# Shaping a minibinder against flagellar FliJ

The target was the flagellar protein FliJ from Cohaesibacter, or possibly one domain of it. Its binding site ran along helices from both ends of the sequence, where hydrophobic side chains lay among polar and charged ones.

Target sequence: MSQRLNRMRVLLKAQEQMQRNAQRAVDKASKELDYLRQKEMELLSLMSDGDPLLVNALMNSHVNQIRQVNQRKNDMQDALETLKSETRKQAVFMEAVKRMASVLEQEERSEAEKKNHQEIIEQTAYQSEGL

The binder had 80 residues and presented two helices joined by a loop.

Starting sequence: MSKHDKEIYKELKKILKRQKKLLKSQKERLQEMKDSGGLGPDFIRILEEFYQQNKDFHKLLKKLAKEMKKDIDDDDDDDD

Folding the sequences together gives this model.
Amino acid sequence: MSQRLNRMRVLLKAQEQMQRNAQRAVDKASKELDYLRQKEMELLSLMSDGDPLLVNALMNSHVNQIRQVNQRKNDMQDALETLKSETRKQAVFMEAVKRMASVLEQEERSEAEKKNHQEIIEQTAYQSEGL
Amino acid sequence: MSKHDKEIYKELKKILKRQKKLLKSQKERLQEMKDSGGLGPDFIRILEEFYQQNKDFHKLLKKLAKEMKKDIDDDDDDDD
Repeated sequence: MSQRLNRMRVLLKAQEQMQRNAQRAVDKASKELDYLRQKEMELLSLMSDGDPLLVNALMNSHVNQIRQVNQRKNDMQDALETLKSETRKQAVFMEAVKRMASVLEQEERSEAEKKNHQEIIEQTAYQSEGL
Repeated sequence: MSKHDKEIYKELKKILKRQKKLLKSQKERLQEMKDSGGLGPDFIRILEEFYQQNKDFHKLLKKLAKEMKKDIDDDDDDDD
């Protein structure tokens, strides 16, 4: 087995790890977005349905918290879109590596068949001369 | 020697150039996200891991391309 083919197989195995880690990151970002949406709804409910005296006393704090939640939502959404874009670009590179590995595997298989055939020819010729 | 070695090497060189652009963009974007402070340390660590994995993949692909160039150069010398 050629050293090049071994290195391509290592690259393909690394790709599998990268895909799993990218999916974990997407899942974590999606869960955080869901949490932030829920948090925003809770803060809005406190401002509209809460005790009027407590809401009035905490108005600036609640407005600041909603502002922070919205900023974090936007940052996380942008990060998720960036991650998805980077993952797509990496997948294109990995598909190209898969195609190159397939070409080399086919060539290695064809060379093994040629060597096996040549060994049979040489063994047959040797036996014929021994006659 | 593969009939496709020179073609594969040329394609690897194109991939490496595009990956270098991706890594530069990833590093700049990651720094912007760290400077903004909006994502939290756990998510930043995951993005740093992903960047490092892409960087390691690039290094492995460079090593493969270097080995293929050596094999192509050695075979060309033998064919002379």

All structures and outcomes here were computed, and none was measured in a laboratory. Each trial made several replacements together in the working design, meaning the best design up to that point.

## The binder's loop and the neighbouring helix faces

In trial 1, the p.Leu12Trp/p.Gly38Glu/p.Phe50Asn/p.Glu67Tyr variant's predicted affinity for the target decreased. The binder adopted a different pose: its Phe50 had rested against target Ala22 and Leu83, whereas Asn50 met target Phe93 and hydrogen-bonded to Gln15. Target Arg7 paired with binder Glu38 instead of Glu67. Removing both an aromatic contact and a salt bridge may have undermined the original arrangement.

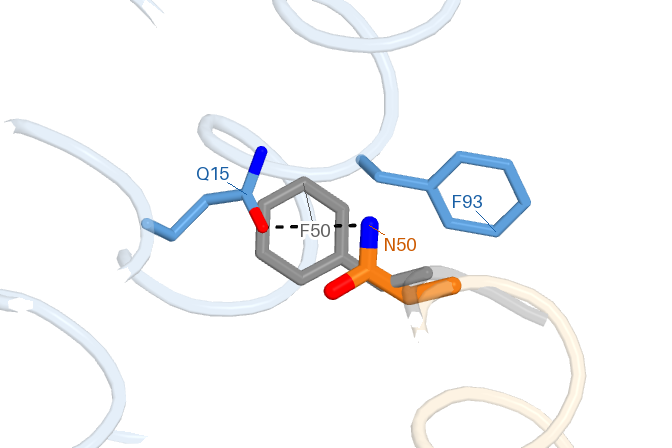
Binder p.Phe50Asn with the old binder laid onto the new pose, showing the old side chain in gray, the new in orange, and target Gln15 and Phe93 in blue. Here and below, any dashes link polar atoms that lie close in one sampled model; the description keeps to bonds found in a majority of the models.

For p.Gln26Arg/p.Arg29Tyr/p.Leu39Met/p.Asp71Asn in trial 2, the computed binding verdict was much worse. Binder Arg26 formed a salt bridge with target Glu86 but approached the like-charged Lys89. Binder Tyr29 lacked arginine's hydrogen bond to target Thr82, Met39 lost target Ala79, and neutral Asn71 gave up the salt bridge to target Arg4. The new charge pair apparently could not offset these costs.

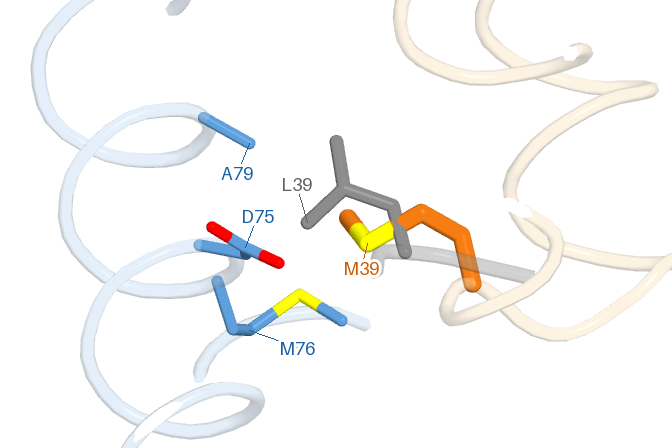
Binder p.Leu39Met beside target Asp75, Met76 and Ala79.

After p.Ile15Phe/p.Arg29Lys/p.Ser36His/p.Leu39Ile in trial 3, the binder was predicted to hold the target far more loosely than the working design did. Binder Ile39 kept leucine's partners and His36 added a hydrogen bond to target Asp75, but binder Phe15 lost target Ala96. Binder Lys29 only grazed target Thr82, so conserving the charge did not conserve the hydrogen bond.

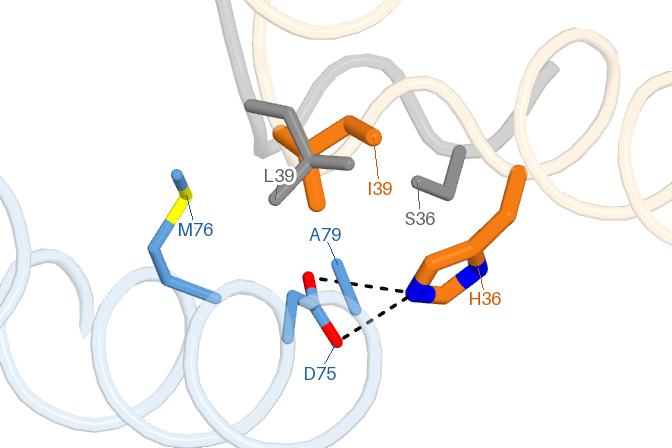
Binder p.Leu39Ile/p.Ser36His with target Asp75, Met76 and Ala79.

Where p.Asp5Ile/p.Gly38Lys/p.Phe43Leu/p.Phe50Ala was introduced, in trial 4, modelled affinity fell. The binder gained a salt bridge from Lys38 to target Asp75 but lost the one from Asp5 to target Arg4. Its Leu43 shifted from target Ala79 toward Ala25 and Lys28. Binder Ala50 no longer reached target Ala22 or Leu83, probably leaving that hydrophobic patch poorly covered.

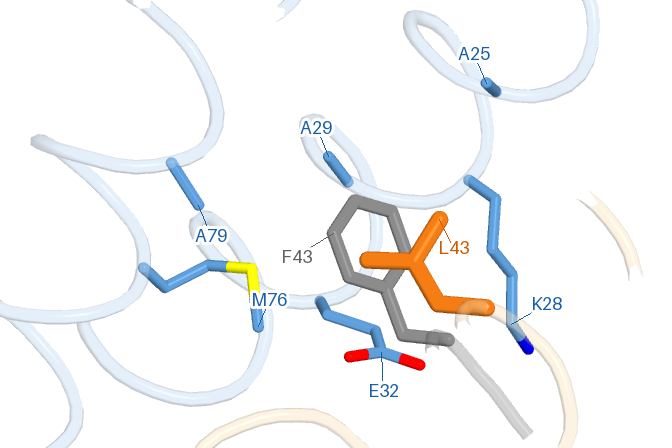
Binder p.Phe43Leu among target Ala25, Lys28, Ala29, Met76 and Ala79.

## Along both binder helices

In trial 5, the p.Gln19Glu/p.Phe43Val/p.Gln53Phe/p.Glu67Arg variant's predicted affinity decreased sharply. The binder could not be placed reliably, so its new contacts were unknown. Its Gln53 had hydrogen-bonded to target Asn21 and its Glu67 had paired with target Arg7. Neither phenylalanine nor arginine suited the role it inherited, which may have contributed.

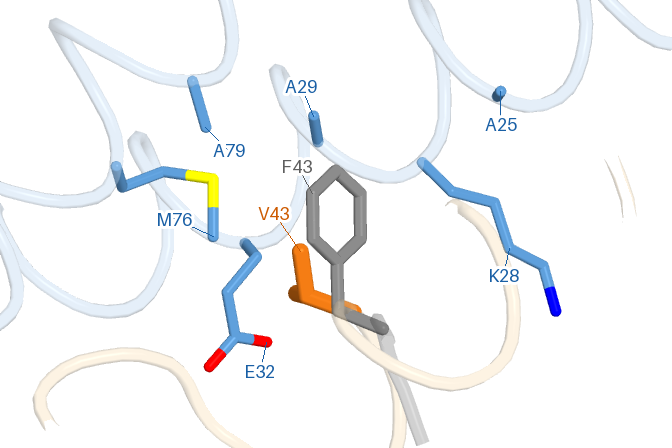
Binder p.Phe43Val with target Ala29, Met76 and Ala79.

The computed verdict on p.Ile8Val/p.Gln19Asn/p.Leu47Phe/p.Lys63Glu, trial 6, was much weaker binding. Binder Val8 and Asn19 kept their predecessors' partners, Phe47 reached target Thr82 and Leu83, and binder Glu63 removed a positive charge near target Arg7. Although binder Ser2 lost its hydrogen bond to target Glu107, the contacts did not explain so large a decline.

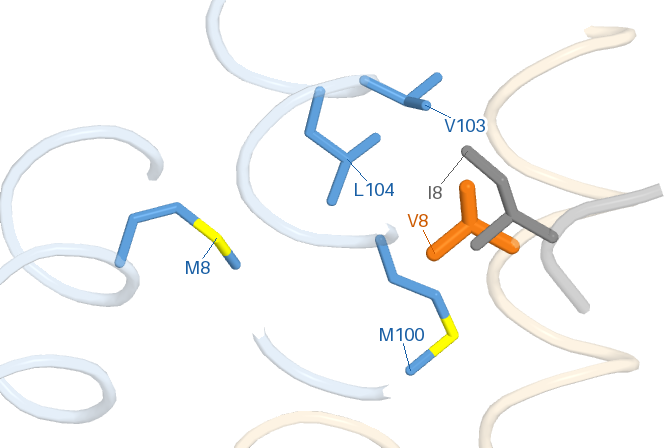
Binder p.Ile8Val beside target Met8, Met100, Val103 and Leu104.

After p.Ile8Leu/p.Phe50Trp/p.Lys63Ile/p.Glu67Lys in trial 7, the binder's expected grip was far looser than the working design's. Binder Lys67 turned a salt bridge with target Arg7 into a meeting of positive charges, a plausible penalty. Binder Trp50 retained target Ala22 and Leu83 and added Glu86, but binder Ser2, His4 and Met33 lost contacts. The starting sequence remained the working design.

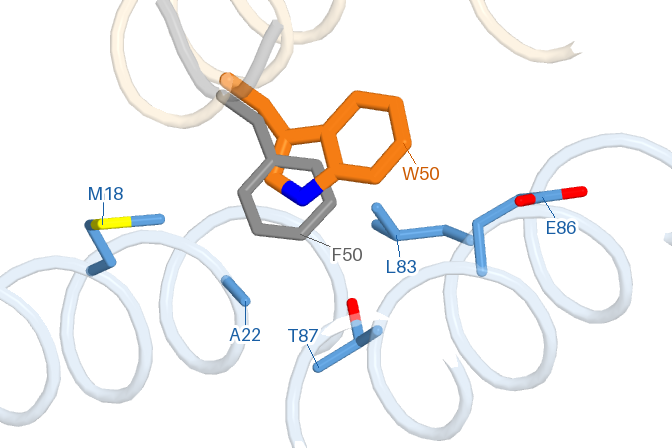
Binder p.Phe50Trp facing target Ala22, Leu83 and Glu86.

Where p.Met33Phe/p.Asp42Ser/p.Phe57Tyr/p.Lys63Asp was made, in trial 8, predicted affinity climbed. Binder Tyr57 stayed against target Leu11 and Met18, gave up Met94 and hydrogen-bonded to Gln15, suiting a partly polar surface. Binder Phe33 extended to target Asp78, while Asp63 removed the binder's like charge near target Arg7. Any of these may have helped, though similar charge relief had not rescued trial 6. All four replacements were carried forward.

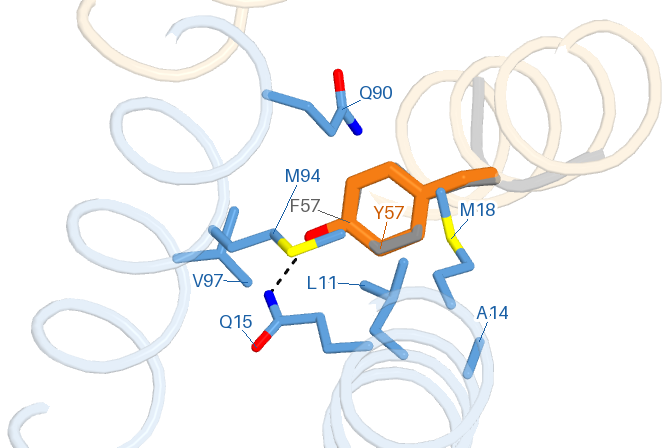
Binder p.Phe57Tyr among target Leu11, Gln15, Met18 and Met94.

In trial 9, the p.His4Ile/p.Ile46Asp/p.Leu47Phe/p.Asp71Glu variant's computed affinity increased. Binder Asp46 kept isoleucine's contacts with target Ala25 and Lys28 and added a salt bridge to the lysine. The longer binder Glu71 bridged to target Arg4, which Asp71 by then only skimmed. Binder Phe47 covered target Thr82 as well as Leu83, while binder Ile4 largely withdrew. Better charge pairing was a plausible contributor, although no replacement was isolated. This variant became the working design.

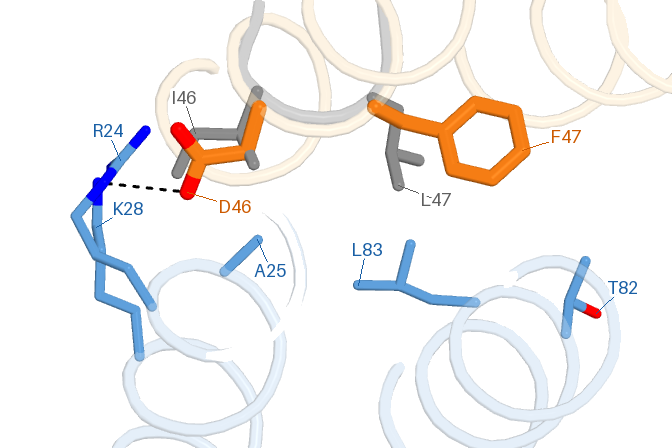
Binder p.Ile46Asp/p.Leu47Phe with target Ala25, Lys28, Thr82 and Leu83.

## The surface around target Leu11 and Gln15

For p.Gln19Met/p.Asn54Asp/p.Leu60Phe/p.Leu61Tyr in trial 10, the predicted binding verdict was much worse. The pose shifted, taking binder position 19 from target Phe93 to Met18 and moving the hydrogen bond of binder position 54 from target Gln90 to Asn21. Binder Phe60 lost target Leu11, and Tyr61 left target Val97 while bonding to the backbone of Leu11 and Gln15. The rings may have been too bulky for the leucines' places.

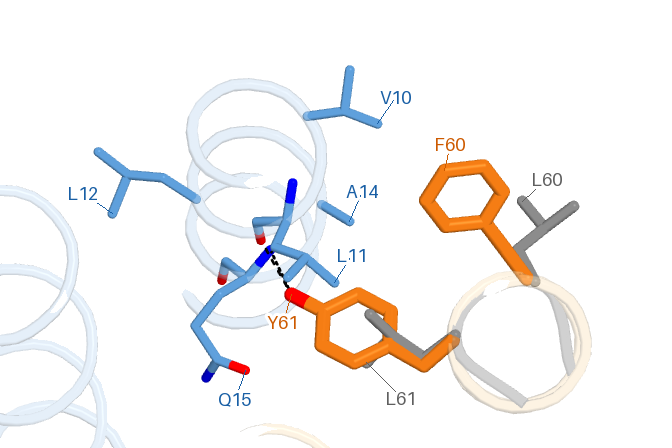
Binder p.Leu61Tyr/p.Leu60Phe near target Val10, Leu11, Ala14 and Gln15, with the old binder laid onto the new pose.

After p.Glu11Ile/p.Ile15Leu/p.Glu49Asp/p.Tyr57Phe in trial 11, the binder was expected to hold on about as tightly as the working design, which was retained. Binder Phe57 lacked the hydrogen bond to target Gln15 but also reached Ala14, Phe93, Met94 and Val97, and binder Leu15 spread further too. Broader hydrophobic contact may have balanced the polar losses, which included binder Gln26's bond to target Glu86.

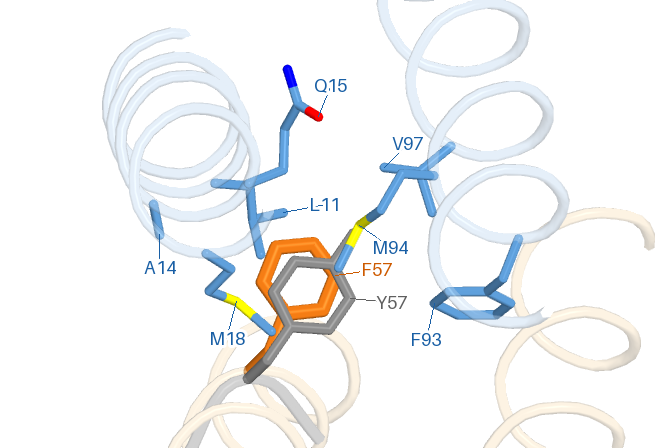
Binder p.Tyr57Phe among target Leu11, Gln15, Met18, Phe93 and Val97.

Where p.Leu12Met/p.Phe43Val/p.Glu49Trp/p.Tyr57Gln was introduced, in trial 12, modelled affinity was preserved and the working design stayed. Binder Gln57 kept the hydrogen bond to target Gln15 but lost Leu11, and binder Val43 retained only target Met76. New contacts may have compensated, as binder Met12 reached target Met8 and Trp49 lay against target Met18 and Asn21.

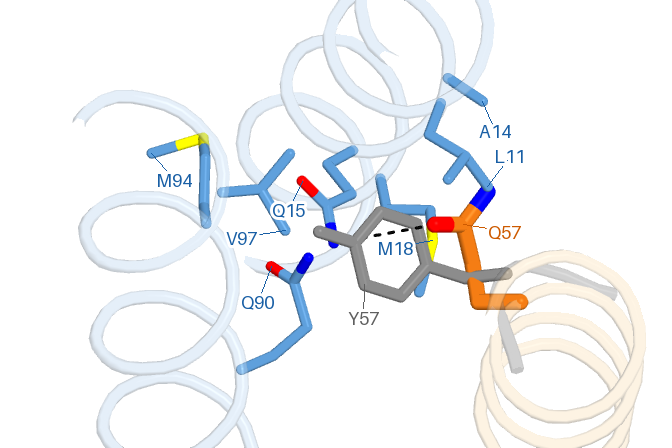
Binder p.Tyr57Gln beside target Leu11, Gln15 and Met18.

In trial 13, the p.Met1Tyr/p.Ile15Met/p.Phe33Leu/p.Tyr57Trp variant's predicted affinity was maintained. Binder Trp57 hydrogen-bonded to the backbone of target Leu11 instead of to Gln15, and extended to Ala14, Phe93 and Val97. Binder Met15 added target Ala96 and Met100, whereas binder Leu33 lost target Thr82. Gains and losses apparently cancelled, and nothing was carried forward.

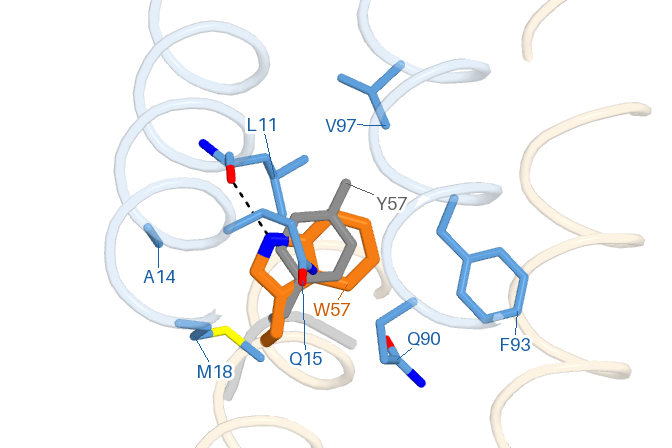
Binder p.Tyr57Trp among target Leu11, Ala14, Gln15, Phe93 and Val97.

The computed binding verdict on p.Ile8Thr/p.Leu12Phe/p.Leu64Phe/p.Met68Trp, trial 14, was steady, leaving the working design in place. Binder Phe64 added target Arg7 and Leu104, and binder Trp68 settled against target Arg4 and Leu104. Binder Thr8 traded target Val103 and Leu104 for a hydrogen bond to Glu107. This end seemed to have room for larger rings, though the combination brought no net benefit.

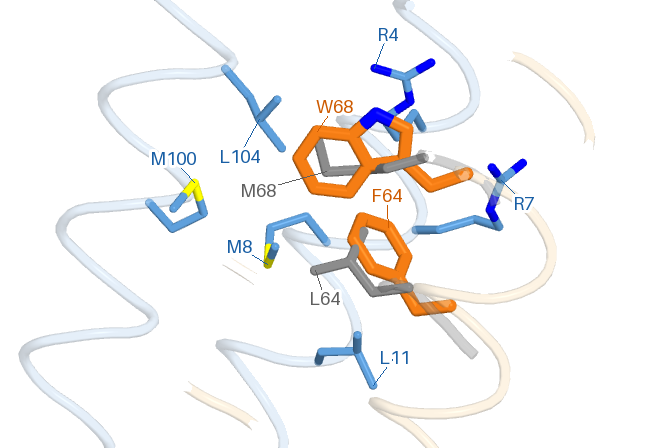
Binder p.Leu64Phe/p.Met68Trp with target Arg4, Arg7, Met8, Leu11 and Leu104.

## The middle of the interface

After p.Leu12Lys/p.Gln19Asn/p.Asp46Glu/p.Phe50Leu in trial 15, the binder was predicted to hold on more loosely than the working design. Binder Glu46 kept the salt bridge to target Lys28, but the pose shifted. Binder position 50 left target Ala22, Leu83, Glu86 and Thr87 for Asn21, Arg24 and Ala25, and binder position 12 moved from target Met100 to Leu11. Losing the ring and charging a hydrophobic position could both have encouraged the shift.

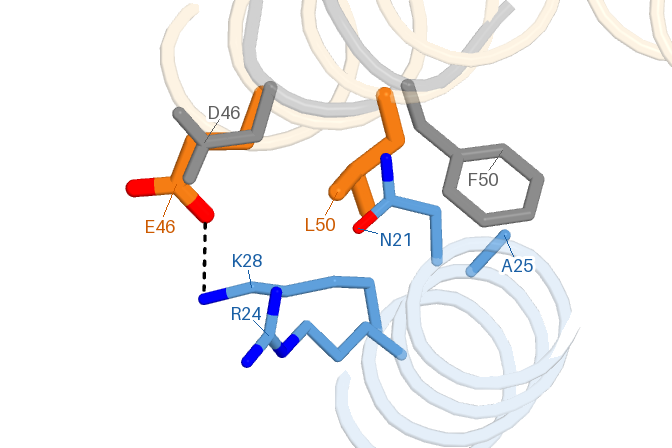
Binder p.Phe50Leu/p.Asp46Glu near target Asn21, Arg24, Ala25 and Lys28, with the old binder laid onto the new pose.

Where p.Ile15Leu/p.Leu22Lys/p.Arg29Thr/p.Phe47Glu was made, in trial 16, predicted affinity fell steeply. No dependable pose emerged, so only the old contacts offered clues. Binder Leu22 had lain against target Lys89 and Phe93, an unpromising setting for lysine, and binder Phe47 had covered the hydrophobic target Leu83. Threonine also could not reproduce binder Arg29's salt bridge to target Asp78.

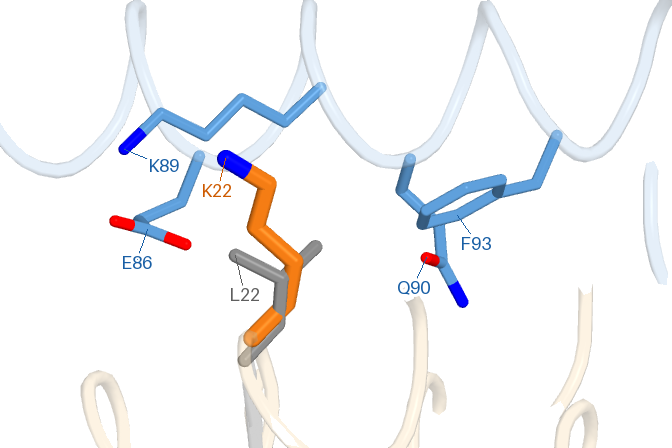
Binder p.Leu22Lys near target Glu86, Lys89, Gln90 and Phe93, with the variant laid onto the earlier design's pose.

## The interface as a whole

The best design came from trial 9 and combined its replacements with those of trial 8. It was predicted to bind better than the start, and its interface was modelled with confidence.

Final sequence: MSKIDKEIYKELKKILKRQKKLLKSQKERLQEFKDSGGLGPSFIRDFEEFYQQNKDYHKLLKDLAKEMKKEIDDDDDDDD

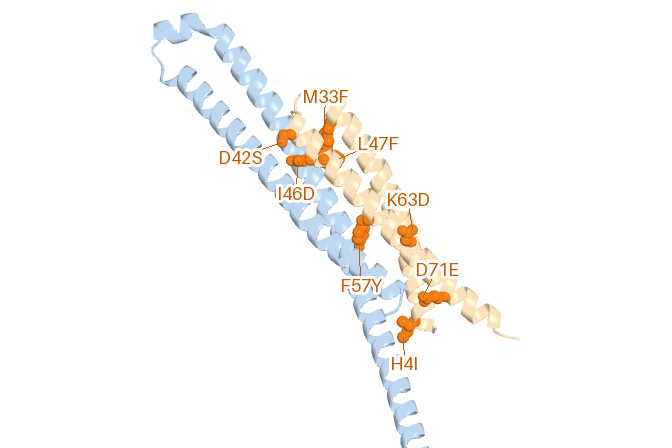
The whole final complex, with the target pale blue, the binder pale orange and the side chains that differ from the start as orange spheres.

The predictions favored a long hydrophobic face on the binder: Ile8 and Leu12 against target Met100, Ile15 and Leu22 against target Phe93, Phe33, Leu39 and Phe43 around target Ala79, Phe47 and Phe50 over target Leu83, and leucines 60, 61 and 64 around target Leu11. They also favored matched polar partners, with binder Arg29 at target Asp78 and Thr82, binder Asp46 at target Lys28, and acidic binder positions 67 and 71 near target Arg7 and Arg4. Binder position 57 was flexible, with tyrosine bonding to target Gln15 but phenylalanine, glutamine and tryptophan each tolerated in combination.

Because replacements came in groups, lessons about single positions remained inferences. Still, every variant that altered binder Gln19, Arg29, Leu39, Phe50 or Glu67 was predicted to bind less well. The predictions favored keeping those residues and avoiding positive charge beside target Arg7, new charges at binder positions 12, 22 and 47, and bulky rings at both 60 and 61.